A tryptophan on one of the target's helices anchored this binding site, with a leucine, an arginine and a glutamine nearby and aspartates in the surrounding loops. The target was a PucR C-terminal helix-turn-helix domain-containing protein from Arthrobacter, and the binder was an 88-residue helical minibinder. All the structures and outcomes here were computed, and none was measured.

Target sequence: MDGRDDIAGILAHDAEQQTDYLVTLRSYLATSGSTSAMAAGLHVHNNTVRYRLACLGKDFCIDLVDPQTRLWLWLRITTMDLAPKATAGLVIH

Starting binder: SVYEKIEKKLEKAGKKISKARKKRKKAKKDEKKRKKYTIKILKPYISAQEFIIKLLKKRLKDPKFKEIYEKAEENEKKSKEQIKEIKN

Structure prediction before any mutation:
Amino acid sequence: MDGRDDIAGILAHDAEQQTDYLVTLRSYLATSGSTSAMAAGLHVHNNTVRYRLACLGKDFCIDLVDPQTRLWLWLRITTMDLAPKATAGLVIH
Amino acid sequence: SVYEKIEKKLEKAGKKISKARKKRKKAKKDEKKRKKYTIKILKPYISAQEFIIKLLKKRLKDPKFKEIYEKAEENEKKSKEQIKEIKN
């Protein structure tokens, strides 16, 4: 359902489709958008990185080249990662 | 916790932003609708950034809080400038 924020939507997509879009987005923000650095860090080809970023932008209506959008996504992800989880202790085997 | 309060505020704002961003994309060449939805993106954006600034301004000894505060301040300033440009 539409009505989720972009990060919640990406999380749901990754869980449902077994994709790595959130990891890809974190890498994009950490490398300031360097696709070659992303490809190296993610162990994929540059074309895979470009494809994943294009899909993110299109499917979630995110303009990743807009600095204000990148700053917003950084804030959203950073605070989500640092917030205490309501449920903890599950181990993925 | 402080991060939990910020995360909840950002999630609520992000729902409004995502919805308005999709409507702006559907407006295509209609400049009035594009401006309308750009404002609908920027207002929740500013509200969330002001919340962060107010919450963190007395907690800047923590280097991560300082980093978040400074980015929220920068983005709030730019967002307010954009609204002024659109309304004029």
């Amino acid at each position: 359902m539409d009505g989720r924020d972009d990060i919640a939507g990406i999380l749901a997509h990754d869980a449902e489709q077994q994709t790595d879009y959130l990891v890809t987005l974190r890498s994009y923000l950490a490398t300031s958008g360097s696709t070659s650095a992303m490809a190296a860090g993610l162990h994929v080809h540059n074309n895979t990185v470009r494809y994943r970023l294009a899909c993110l932008g299109k499917d979630f209506c995110i303009d990743l080249v807009d600095p204000q959008t990148r700053l917003w996504l950084w804030l959203r992800i950073t605070t989500m990662d640092l917030a205490p989880k309501a449920t903890a202790g599950l181990v993925i085997h | 916790s402080v991060y939990e309060k910020i995360e909840k505020k950002l999630e609520k704002a992000g729902k409004k932003i995502s919805k308005a961003r999709k409507k702006r994309k559907k407006a295509k060449k209609d400049e009035k609708k594009r401006k309308k939805y750009t404002i609908k993106i920027l207002k929740p954006y500013i509200s969330a950034q002001e919340f962060i600034i107010k919450l963190l301004k007395k907690r800047l000894k923590d280097p991560k809080f300082k980093e978040i505060y400074e980015k929220a301040e920068e983005n709030e300033k730019k967002s307010k400038e954009q609204i002024k440009e659109i309304k004029n």

The first mutant carried the binder substitutions E4D and R21Q. Glu4 had rested against the target's Pro84, and Arg21 had formed a salt bridge with its Asp6. In this variant, the binder's predicted hold was weaker than the starting design's. Asp4 found no stable partner, while Gln21 hydrogen-bonded to target Thr69, perhaps a poor exchange for a charge pair.

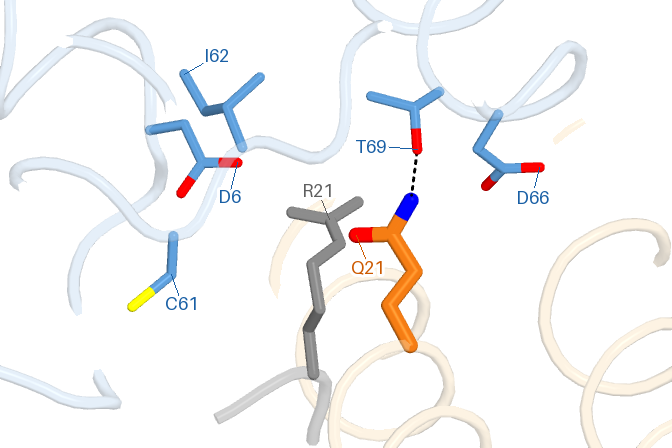
R21Q, with the old side chain gray, the new one orange, and target residues including Asp6 and Thr69 blue. Dashes in these pictures mark polar contacts in a single prediction; the text follows the consensus of the predictions, so the two can differ.

Next came E7R, L10A and I17L. On the target, Glu7 had touched Met80, Ile17 had touched Trp72, and Leu10 had nestled among Trp72, Leu75, Arg76 and Thr79. This variant was predicted to perform far worse than the incumbent, the best design so far. The binder shifted, with Arg7 meeting target Thr79 and Leu17 staying on Trp72. Ala10 reached only Leu75 and Thr79, suggesting an underfilled pocket.

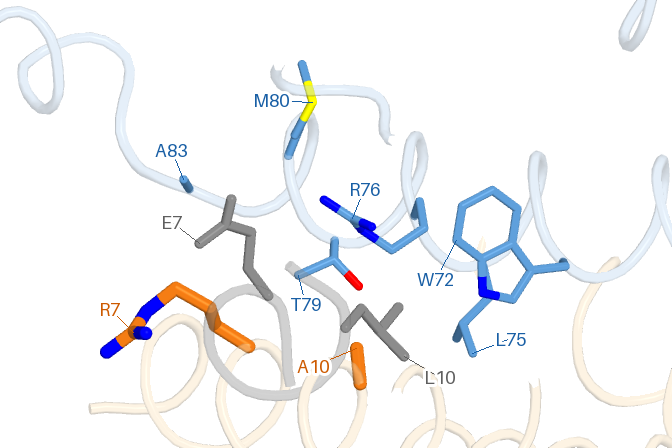
L10A and E7R near target Trp72, Leu75, Thr79 and Met80.

Y3R, Y45F and S79K changed all three helices. Tyr3 had lain against target Leu82 and Ala83, Tyr45 against Trp72, and Ser79 had hydrogen-bonded to Gln68. This form performed far worse than the incumbent in the prediction. No reliable binding arrangement emerged, so contacts could not explain the loss.

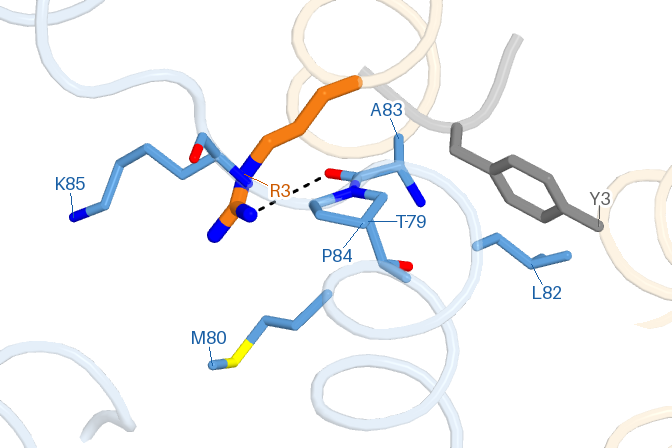
Y3R near target Leu82, Ala83 and Pro84.

E4S and Q82R replaced the glutamate beside target Pro84 and a glutamine hydrogen-bonded to target Gln68. Here was the deal: predicted binding improved, and this mutant became the incumbent. Ser4 only grazed the target, while Arg82 kept the Gln68 bond and added a salt bridge to Asp66. That pairing plausibly helped, though neither substitution was tested alone.

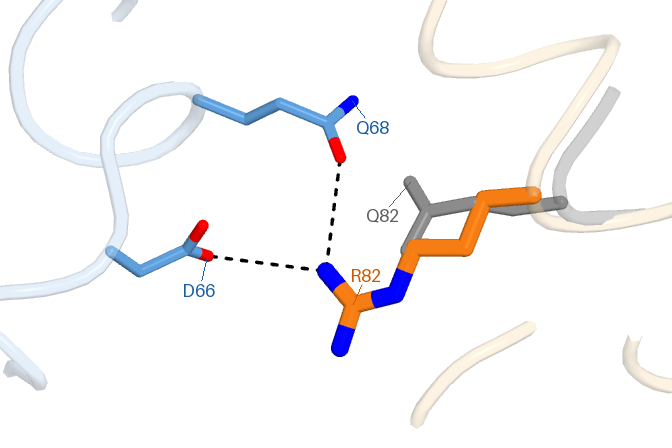
Q82R beside target Asp66 and Gln68.

E7D, E11K and R82Y followed. In the incumbent, Glu7 paired with target Arg76, Glu11 lay between Arg76 and the like-charged Asp5, and Arg82 held Asp66 and Gln68. The binder's computed hold was about unchanged. Asp7 kept the salt bridge, Lys11 faced a like charge in Arg76, and Tyr82 merely brushed Gln68. The contacts did not explain why losing the Asp66 bridge was tolerated.

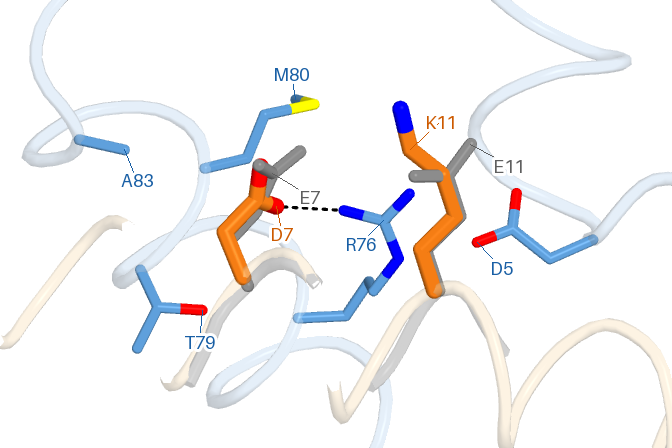
E7D and E11K near target Asp5, Arg76 and Met80.

Another mutant combined E11K, beside target Asp5 and Arg76, with K22Q and S79M. Lys22 had paired with target Asp2 and touched Cys61, while Ser79 bonded to Gln68. The variant was predicted to perform far worse than the incumbent. Lys11 and Gln22 hardly reached the target, and Met79 met Gln68 without a hydrogen bond. Since E11K had also appeared in a neutral mutant, the polar links lost at 22 and 79 seemed likelier causes.

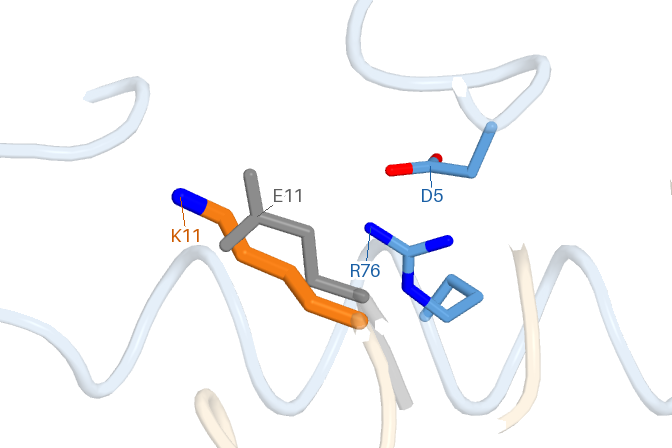
E11K with target Asp5 and Arg76.

Y3F, S4E and G14D all fell in the first helix. Tyr3 had contacted target Leu82 and Ala83, Ser4 had skimmed Ala83 and Pro84, and Gly14 had skimmed Asp5 and Trp72. This form's modelled performance was worse than the incumbent's. Phe3 kept the tyrosine's partners and Glu4 met Pro84. Asp14 bonded to target Trp72 and Arg76 but sat near Asp5 and Asp6, where repulsion may have outweighed those gains.

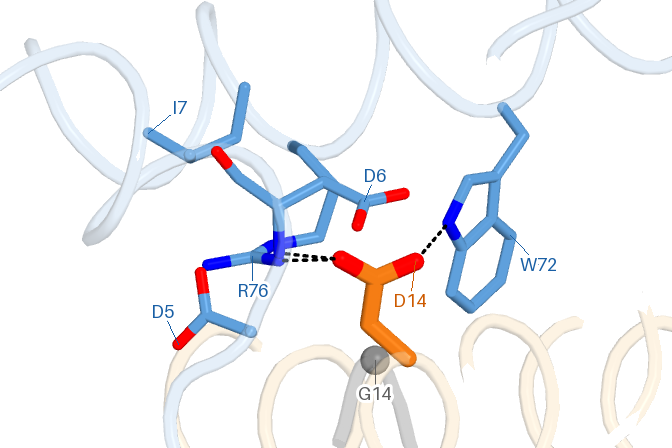
G14D among target Asp5, Asp6, Trp72 and Arg76.

L10K and R21P replaced the leucine against target Trp72 and the arginine paired with target Asp6. The upshot was far worse predicted binding, with no dependable placement on the target. A charge in a largely hydrophobic pocket and a proline within a helix were both plausible causes.

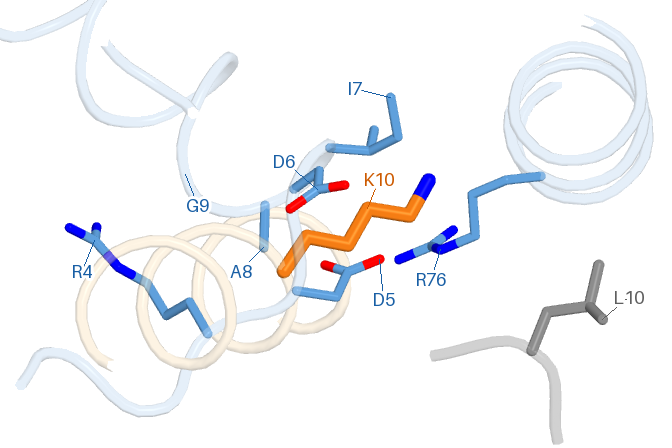
L10K laid onto the earlier design's pose, with target Asp5, Asp6 and Arg76.

E11N and A72V changed the glutamate near target Asp5 and Arg76, and a third-helix alanine that scarcely reached target Leu75. The binder's predicted hold was stronger, and both substitutions were carried forward. Asn11 hydrogen-bonded to Arg76, and Val72 settled against Leu75. Relief from charge repulsion and fuller hydrophobic packing could each have contributed.

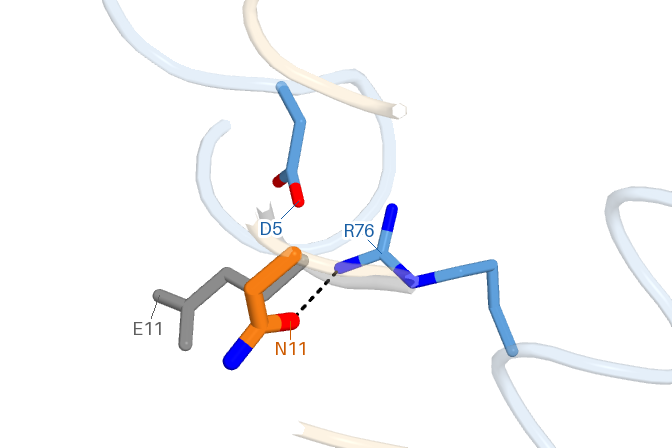
E11N beside target Asp5 and Arg76.

Then came S18A and L42I. Ser18 had hydrogen-bonded to the backbone of target Arg4, and Leu42 had brushed Gln68. This variant was expected to perform worse than the incumbent. Ala18 only grazed target Arg4 and Asp6, and Ile42 had no lasting contact. The missing serine hydroxyl offered the simplest explanation.

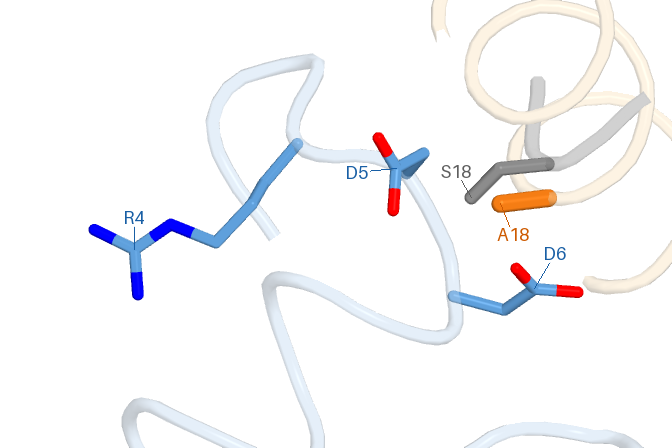
S18A near target Arg4, Asp5 and Asp6.

K15Y and K64H replaced one lysine lightly touching target Gly3 and Asp5 and another resting on target Leu82. In the prediction, this form performed worse than the incumbent. Tyr15 found no regular partner, His64 bonded to the backbone of target Asp81, and the binder shifted. Its Asn11 and Ser18 lost their hydrogen bonds, possibly costing more than the new contacts returned.

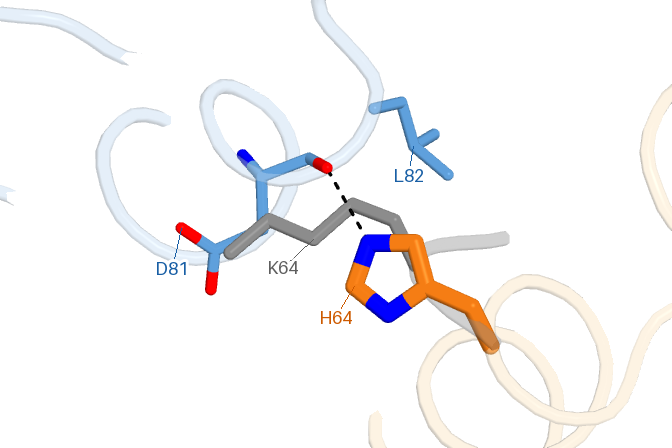
K64H near target Asp81 and Leu82, with the old binder laid onto the new pose.

L10S and R82Y altered the leucine against target Trp72, Leu75 and Arg76, and the arginine holding target Asp66 and Gln68. The verdict was far worse predicted binding. The binder moved, Ser10 retained only Arg76, and Tyr82 skimmed Gln68. Because R82Y had been tolerated in other company, suspicion fell on the small, polar serine.

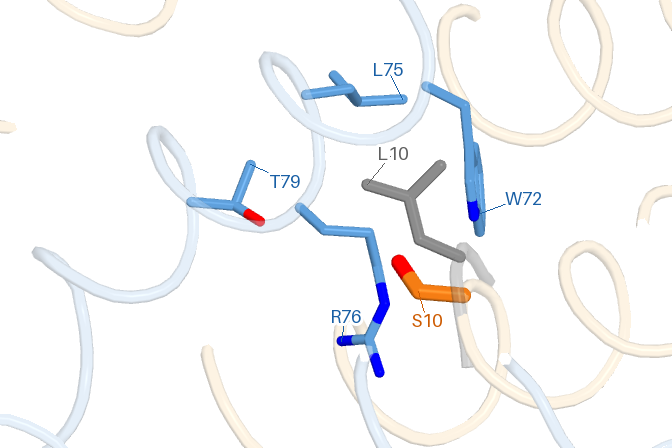
L10S among target Trp72, Leu75, Arg76 and Thr79.

S1N, E7L and L42M came together. Ser1 had touched target Pro84, Glu7 had grazed Thr79, Met80 and Ala83, and Leu42 had grazed Gln68. The binder's modelled hold was weaker. Leu7 leaned on Thr79 and Met80, while Asn1 and Met42 kept the old contacts. Binder Tyr45 and Lys78 lost hydrogen bonds, which may have mattered, but the local contacts offered no clear cause.

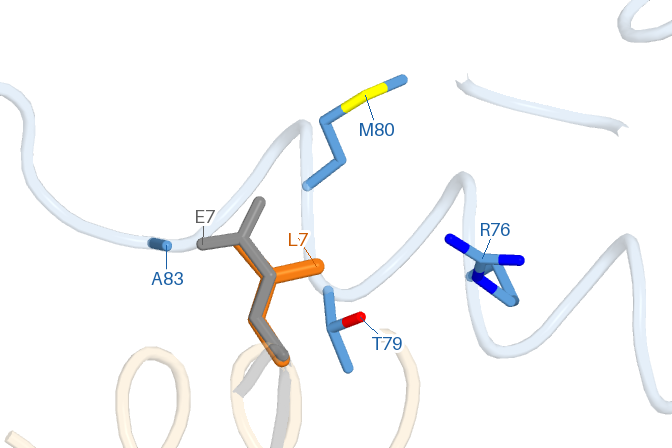
E7L near target Thr79, Met80 and Ala83.

L10M and N75P replaced the pocket leucine beside target Trp72 and an asparagine against target Gln68 and Leu71. This variant was predicted to perform far worse than the incumbent. Met10 kept the leucine's partners, while Pro75 kept only Leu71. Proline probably disturbed the third helix, though a cost from methionine could not be excluded.

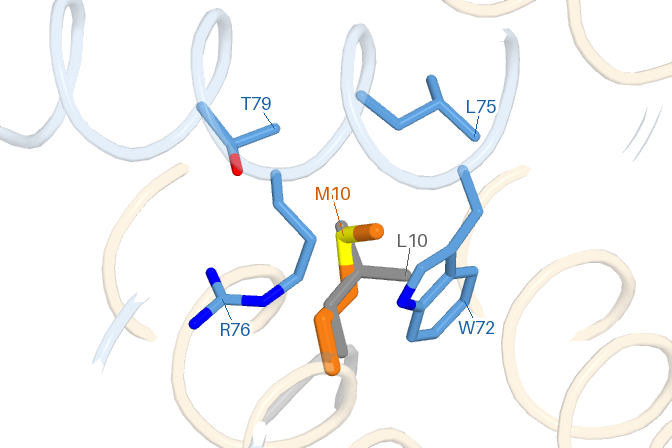
L10M among target Trp72, Leu75 and Arg76.

Another mutant carried S4T, E7V and N75G. Ser4 and Glu7 had sat loosely near target Ala83, and Asn75 had contacted Gln68 and Leu71. This form's computed performance beat the incumbent's, and it took over. Thr4 hydrogen-bonded to target Thr87, Val7 fitted against Thr79 and Thr87, and Gly75 just brushed Leu71. The target's Leu90 and Val91 also joined the interface, so the gain may have come from engaging this C-terminal stretch.

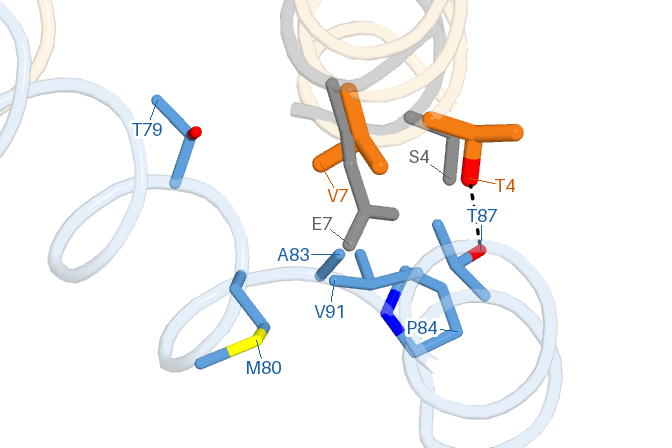
E7V and S4T near target Thr79, Thr87 and Val91.

G14N and E67K changed the glycine skimming target Asp5, Trp72 and Arg76, and a glutamate against target Trp74. Here, predicted binding was far worse. Asn14 hydrogen-bonded to the glycine's neighbors and Lys67 stayed on Trp74, but binder Asn11 lost its bond to Arg76 and Arg21 its bridge to Asp6. Crowding at 14 may have been responsible, as may the charge reversal at 67.

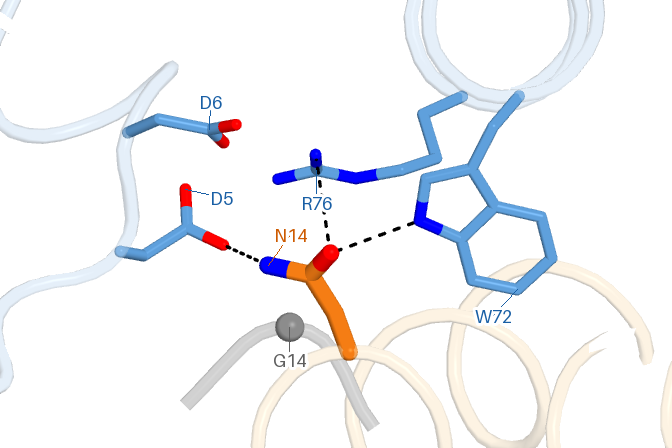
G14N among target Asp5, Asp6, Trp72 and Arg76.

The best design overall differed from the start by E4T, E7V, E11N, A72V, N75G and Q82R, and was predicted to bind far better, with a confidently modelled interface.

Final binder: SVYTKIVKKLNKAGKKISKARKKRKKAKKDEKKRKKYTIKILKPYISAQEFIIKLLKKRLKDPKFKEIYEKVEEGEKKSKERIKEIKN

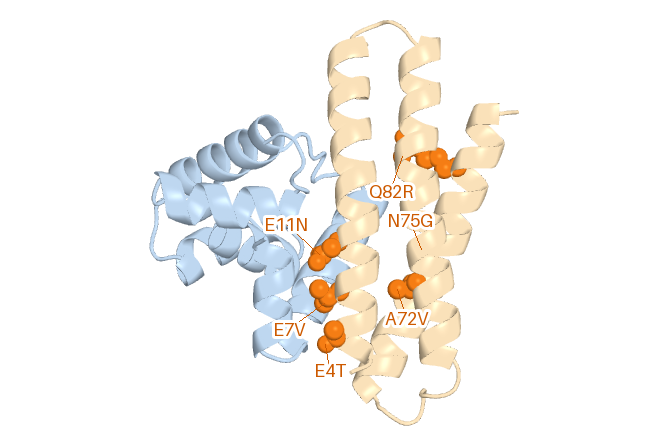
The final complex, with the target pale blue, the binder pale orange, and side chains that differ from the start as orange spheres.

The predictions favored a hydrophobic center, with binder Leu10, Ala13, Ile17 and Tyr45 around target Trp72, and Ile52 and Val72 against Leu75. Around it they favored matched polar partners: neutral Asn11 for target Arg76, Ser18 for the Arg4 backbone, Arg21 for Asp6, Ser79 for Gln68 and, less certainly, Arg82 for Asp66. Small branched side chains at binder positions 4 and 7 appeared to suit target Thr87. Substitutions always came in groups, so individual roles remained inferences, but the predictions disfavored mutants that shrank or charged Leu10, enlarged Gly14 or Ser79, removed the polar links at 18 and 21, or put proline in a helix.